# Designing a minibinder for a Bifidobacterium tail assembly chaperone

The starting design is a 72-residue minibinder with two helices, both lying against the target, a Bifidobacterium tail assembly chaperone. All structures and outcomes here are computed, not measured.

Target sequence: MTAKKNDTETPKKEFPETFGQLVEEYPELKGLPELVPARDFNAEQSADFTVLLTLLDTQMPGLDAKDDPMDAALLVARVVSISNDFYKGLAKDEKAYEQWATGRDGNVLFSAFLALSMFYRVELGKSEASRTPTETARSN

Starting design: MSETERERKRRRVERYARQQARVIKAIFRMFHKLNAQARSPDGIPDRDDLLEFLELLEEINEVSDKLNEAAA

Predicted complex (target, then binder):
């Protein structure tokens, strides 16, 4: 019964290429108001997104090997706070964004923001790839 | 509620809370891995890892529902 089921043919699941597809895969994003798309980021938004990703990465060294619920709760709180500050700034209708973000479970927001952040990371990479490549823009 | 029933409820809540912590950490480790992959010359994270990331995001919702039910 646990025989391999789909190695020879991927079950048509792909990483979402549009926001609509993202919501179909992760319904917790349902009702999120329109945000500035990655291809339309101004310089400040691009820099702020880099800061977001960097701040999120700094949370990795503090992860305890134990499955401590308090450590996980603190991680959730930090990720939500950092991400909300950024995505609120991308909302074209801040009032609608605040309504979407209000009254939600922290774990729901945690997952939603990480899904959003990965979606934007991939979309921004596509936007850069469609331009004349610059080694300075990609390199560390 | 008897003391035995209260203790069973407490232990079930503790099990789901630890499971939730495991999933949260797994989500974040995968996010970090994908973010590192995106810094490659191609700028595109691994497709299978991206799909696993989405599966973990669905798993956290299931675990959270179980925890809420156990705590009720």

The binder's first helix sets I24, F28 and F31 against a hydrophobic surface that includes target L56, V76, F110 and L114, with polar links to target D57 and D67. Its second helix rests L50, F53, L54 and L57 against target F15, Y26, A115 and M118. Mutations always refer to the binder, and each variant is built on and compared with the best design so far.

## A17→I and A21→S

Q: Do A17→I and A21→S raise, lower or preserve predicted binding?

A: They preserve it, and are not kept. On the first helix, isoleucine meets target P69 just as alanine does, while serine only grazes target D67. Binder R22 loses its salt bridge to D67, but K25 gains one, which may compensate.

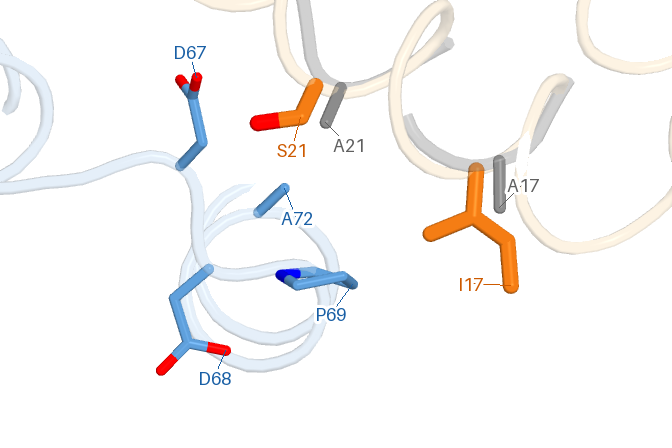
A17→I and A21→S near target D67 and P69, with old side chains gray, new ones orange and target residues blue. The close-ups each come from a single predicted structure, whose polar contacts are dashed; the text follows the consensus of the predictions, so the two can differ.

## Q20→S, H32→N, R39→H and L57→N

Q: Would Q20→S, H32→N, R39→H and L57→N tighten or loosen the modelled grip?

A: Neither, likely, so they are dropped. Binder N57 trades hydrophobic contact with target A115 for a hydrogen bond to S111. S20 gains a bond to target N107, N32 loses one to target D57, and H39 has no steady partner. These exchanges may cancel.

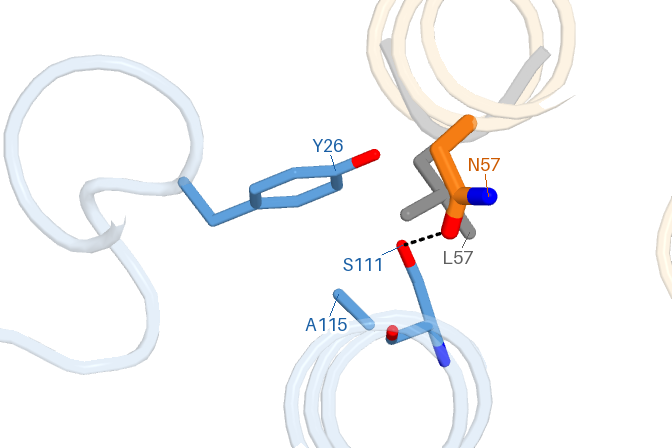
L57→N beside target Y26, S111 and A115.

## R18→N, R29→Y, F31→L and L34→M

Q: Does the variant with R18→N, R29→Y, F31→L and L34→M improve predicted binding?

A: No, it is neither better nor worse, and is not kept. Leucine at 31 gives up the ring's broad hydrophobic contact. Y29 settling against target M60 and M34 bonding through its backbone to target R121 may offset this. Position 18 stays peripheral.

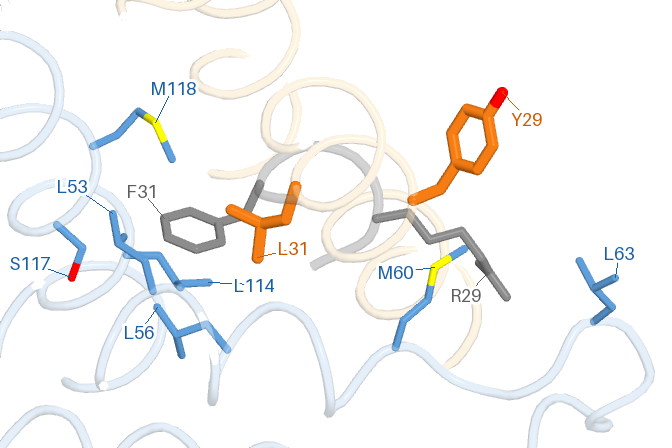
F31→L and R29→Y near target L56, M60, L114 and M118.

## I24→L and L34→H

Q: If we introduce I24→L and L34→H, should we expect improvement?

A: No, expect a steep decline; both are discarded. L24 shifts from target V76 toward L63 and L75, and H34 retains target M118. The contacts hardly explain the drop, though a polar ring may sit poorly against that methionine.

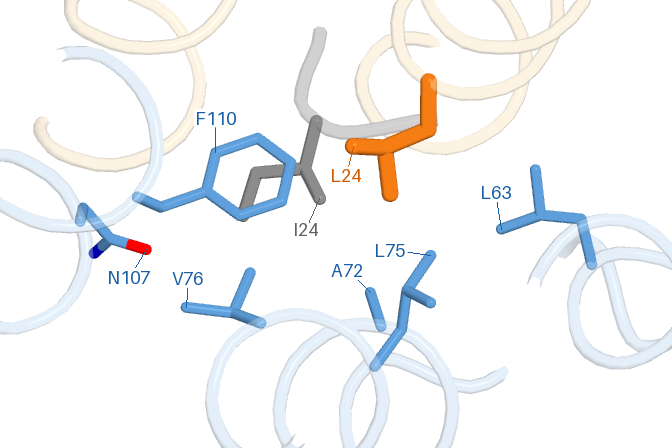
I24→L among target L63, A72, L75, V76 and F110.

## F28→M and N68→Q

Q: How do F28→M and N68→Q affect predicted recognition of the target?

A: Recognition improves, making this the best design so far. Methionine keeps target L75 and V79 and reaches F110, leaving behind other neighbours of the ring such as L56. Its flexibility may suit this hollow better. Q68, near the binder's end, has no steady contact, but its role is not tested separately.

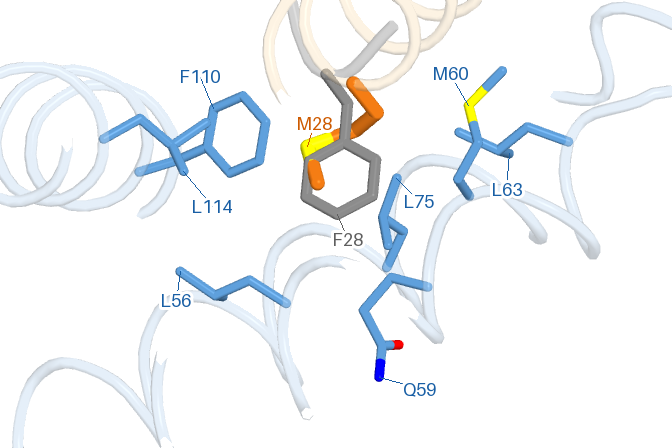
F28→M near target L56, L75 and F110.

## L34→F and L50→D

Q: Do L34→F and L50→D weaken the modelled interaction?

A: Yes, severely, and neither is kept. Aspartate at 50 loses the leucine's contacts with target M118 and V122, and a charge in this greasy patch is probably costly. F34 keeps M118 and adds target R121, though its bulk may share the blame.

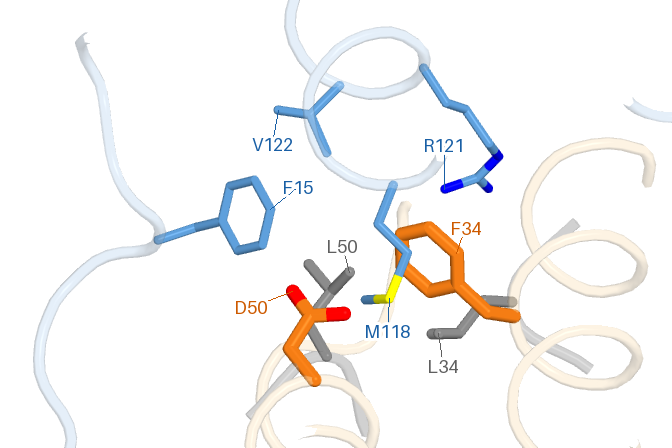
L50→D and L34→F near target F15, M118, R121 and V122.

## R29→K and R39→D

Q: Do R29→K and R39→D raise, lower or preserve predicted binding?

A: They preserve it, and are set aside. Lysine leans on target M60 as arginine does. D39 forms a salt bridge with target R121, but an exposed ion pair may gain little over contact with water.

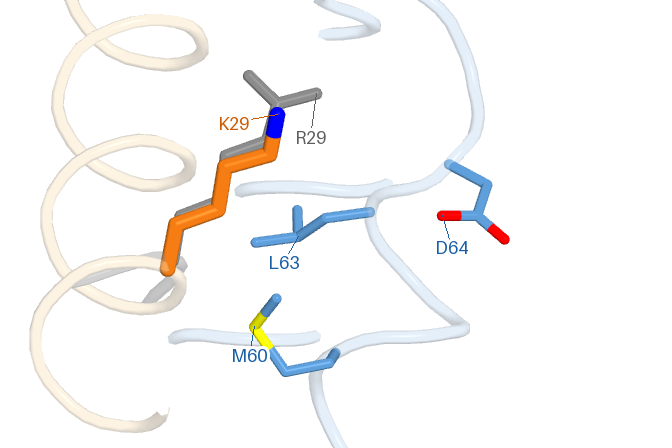
R29→K beside target M60, L63 and D64.

## F31→A and R47→Q

Q: Would F31→A and R47→Q tighten or loosen the modelled grip?

A: Loosen it, so both are dropped. Alanine cannot reach target L53, L56 and L114 as the ring does, probably leaving a larger gap than leucine. Q47 also loses the salt bridge to target E14, bonding instead to the backbone of F15.

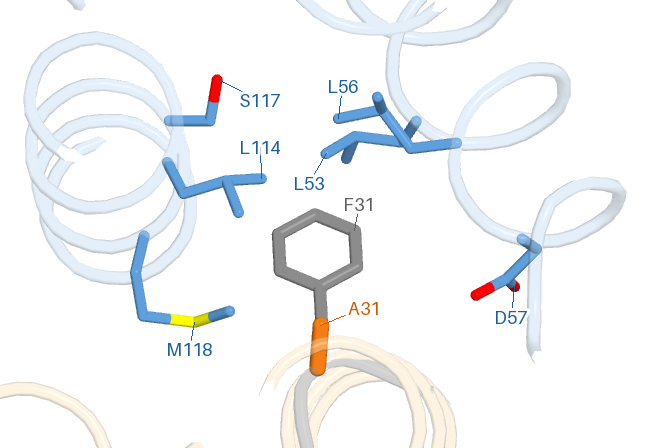
F31→A facing target L53, L56, L114 and M118.

## N35→Q and R47→K

Q: Does the variant with N35→Q and R47→K improve predicted binding?

A: No, it is about level, and is not kept. The longer Q35 retains the hydrogen bond to target D57 and reaches L53. K47 merely brushes target E14, suggesting that this salt bridge is dispensable.

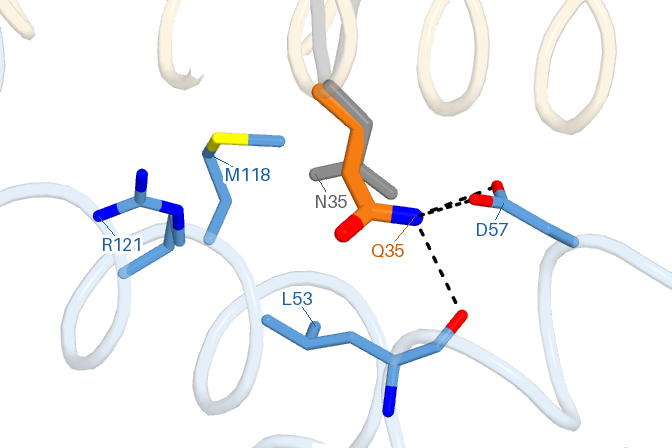
N35→Q near target L53 and D57.

## M28→I and R29→M

Q: If we introduce M28→I and R29→M, should we expect improvement?

A: No, expect a decline; neither is kept. I28 exchanges target V79 for L63, and M29 leaves target M60. Isoleucine branches close to the backbone and may fit the hollow less well than methionine.

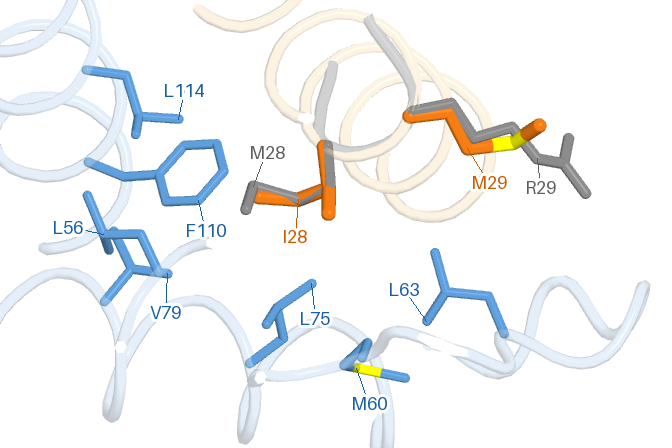
M28→I and R29→M near target M60, L63, L75 and V79.

## L54→F and I60→F

Q: How do L54→F and I60→F affect predicted recognition?

A: Recognition improves, and this becomes the best design so far. On the second helix, F54 extends the leucine's contact with target F15 to L22, Y26 and A115. Binder F60 lies against target N107, F110 and S111, where isoleucine scarcely reaches. Both rings plausibly fill spare room beside target aromatics.

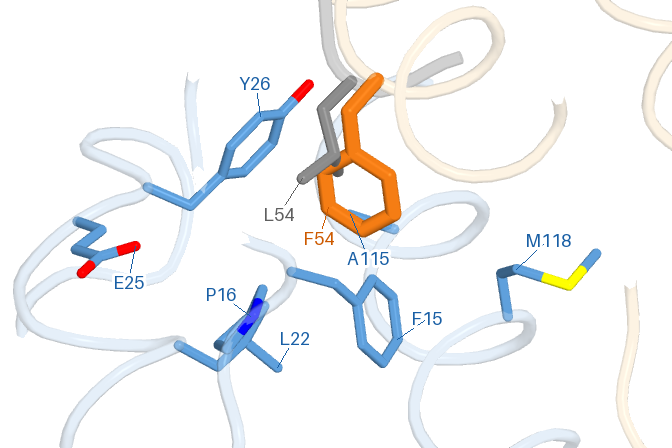
L54→F among target F15, L22, Y26 and A115.

## I24→T and P41→G

Q: Do I24→T and P41→G weaken the modelled interaction?

A: No, it is essentially unaffected, and they are not adopted. T24 keeps target A72 but loses L75 and F110; binder I27 picks up F110, perhaps compensating. Loop position 41 has no steady contact either way.

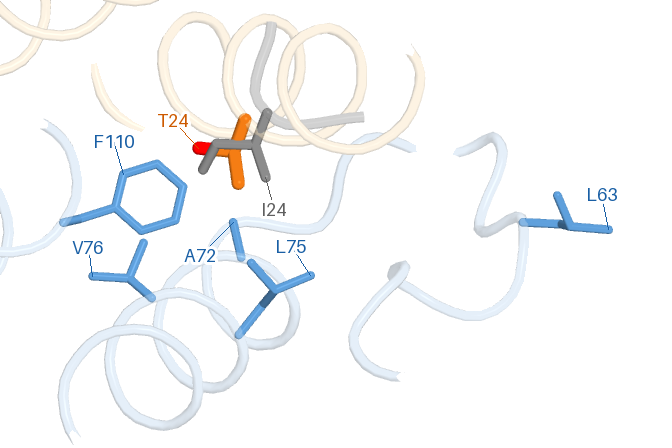
I24→T near target A72, L75 and F110.

## A17→Y, F53→R, F54→L and S64→T

Q: Do A17→Y, F53→R, F54→L and S64→T raise, lower or preserve predicted binding?

A: They lower it drastically and are discarded. No reliable bound arrangement emerges, so the new contacts are unknown. One suspect is the charged arginine replacing a ring that covers target L114 and M118. F54→L also undoes an adopted mutation, while positions 17 and 64 previously meet target P69 and N107.

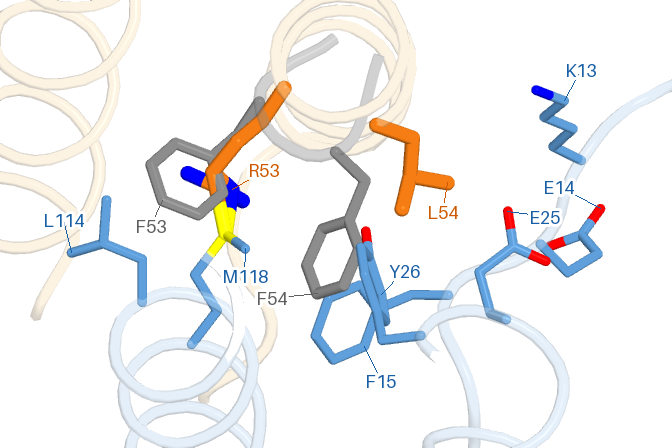
F54→L and F53→R with target F15, Y26, L114 and M118.

## A17→Q and R29→P

Q: Would A17→Q and R29→P tighten or loosen the modelled grip?

A: Neither, likely, and they are left out. Q17 still meets target P69, and P29 still meets target M60. Proline usually strains a helix, so this tolerance deserves caution.

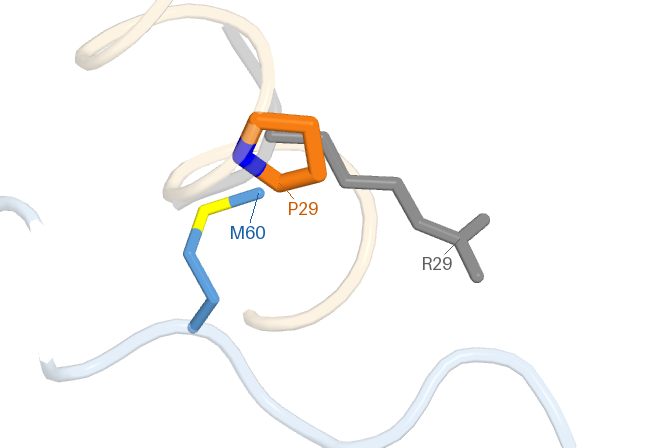
R29→P beside target M60.

## M28→T, R39→I, L50→M and L57→D

Q: Does the variant with M28→T, R39→I, L50→M and L57→D improve predicted binding?

A: No, it is a large regression and is dropped. T28 loses target L75 and F110, and M50 loses target M118 and V122. Aspartate at binder 57 bonds to target S111 but gives up hydrophobic contacts and, unlike the earlier asparagine, brings a like charge near target E28. Any of these could hurt; I39 remains marginal.

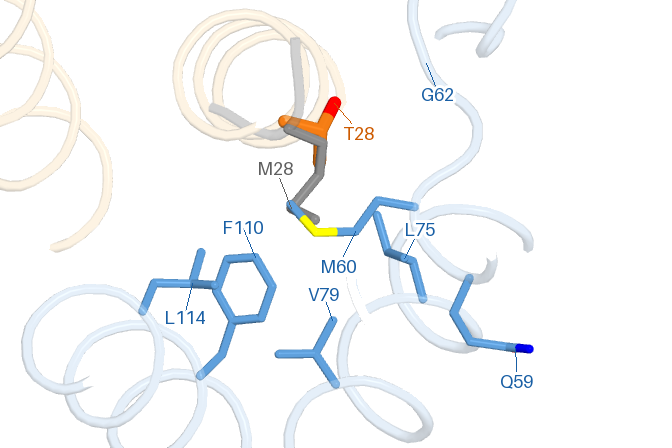
M28→T near target M60, L75 and F110.

## P45→V and F53→V

Q: If we introduce P45→V and F53→V, should we expect improvement?

A: No, expect a sharp decline; both are discarded. V53 keeps target M118 but loses L114, and V45 in the loop loses target V122. Valine may be too short at 53, and removing proline may also loosen the loop.

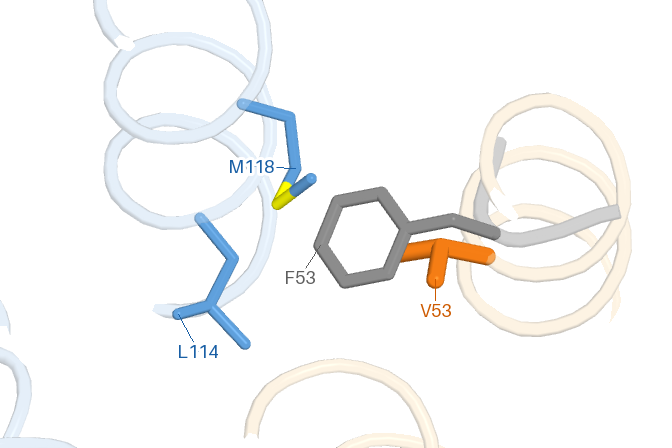
F53→V beside target L114 and M118.

## R47→Y and N61→S

Q: How do R47→Y and N61→S affect predicted recognition?

A: It looks essentially the same, so neither is kept. Y47 swaps the salt bridge with target E14 for contact and a hydrogen bond to the backbone of F15. S61 still bonds to target E28 but loses S111. Both positions seem accommodating.

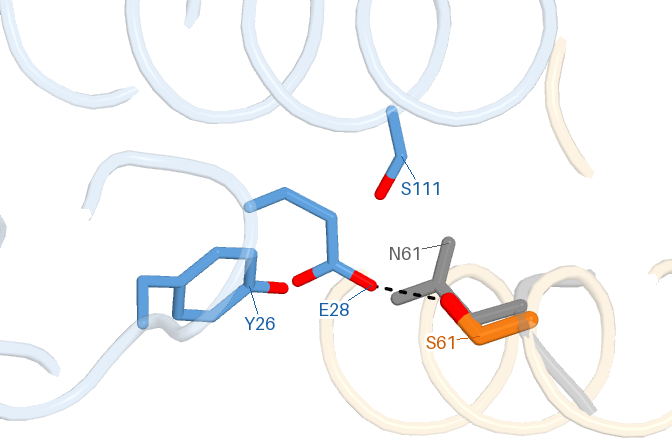
N61→S near target Y26, E28 and S111.

## Q20→Y, N35→L, R39→N and R47→E

Q: Do Q20→Y, N35→L, R39→N and R47→E weaken the modelled interaction?

A: No, it tightens, and all four are kept. Y20 retains the hydrogen bond to target N107 while covering A72 and A73. L35 trades its bond to target D57 for packing against L53, D57 and R121. N39 bonds to target R121, and E47 to the backbone of target F15. Greater buried surface may explain the gain, though no mutation is isolated.

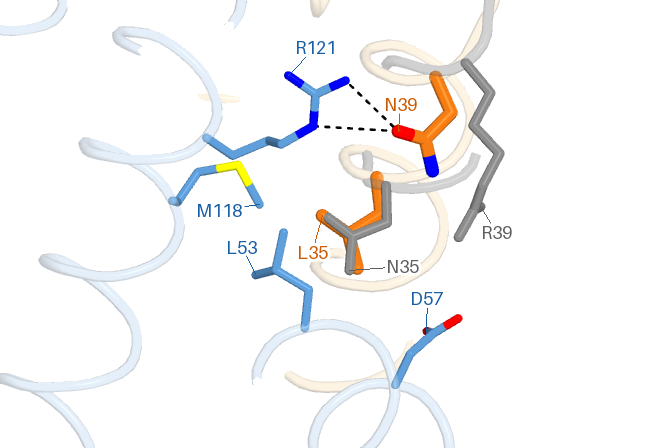
N35→L and R39→N near target L53, D57 and R121.

## The final design

This last variant is the overall best, predicted to bind far better than the start, with a confidently modelled interface. It carries Q20→Y, F28→M, N35→L, R39→N, R47→E, L54→F, I60→F and N68→Q.

Final sequence: MSETERERKRRRVERYARQYARVIKAIMRMFHKLLAQANSPDGIPDEDDLLEFFELLEEFNEVSDKLQEAAA

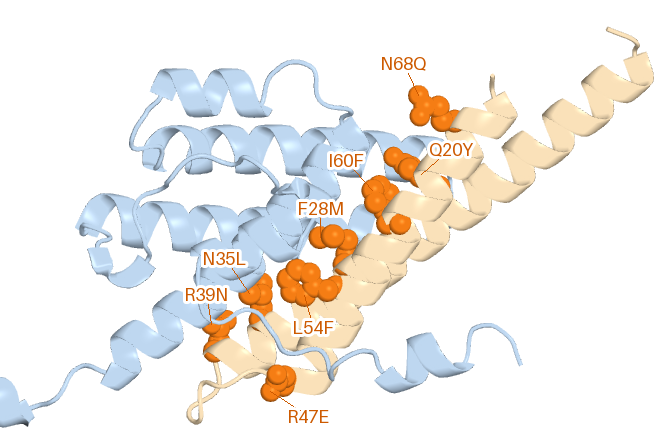
The final complex, with the target pale blue, the binder pale orange and side chains that differ from the start as orange spheres.

## What this target wants

The predictions favor broad hydrophobic coverage from both helices, although mutations tested in groups leave individual credit uncertain. On the binder's first helix, they favor flexible methionine at 28 against target M60 and L75, a sizeable hydrophobic residue at 31, and leucine or methionine at 34 against target M118. Tyrosine at 20 and leucine at 35 extend this surface.

On the second helix, they favor leucine at 50, phenylalanine at 53 over target L114 and M118, and further rings at 54 and 60 beside target F15, Y26 and F110. Polar residues around the edge meet target E28, D57, D67 and R121, and binder positions 39 and 47 accept varied chemistry.

The predictions argue against charges at binder positions 50, 53 and 57, small side chains at 31 and 53, isoleucine or threonine at 28, and rings at 34.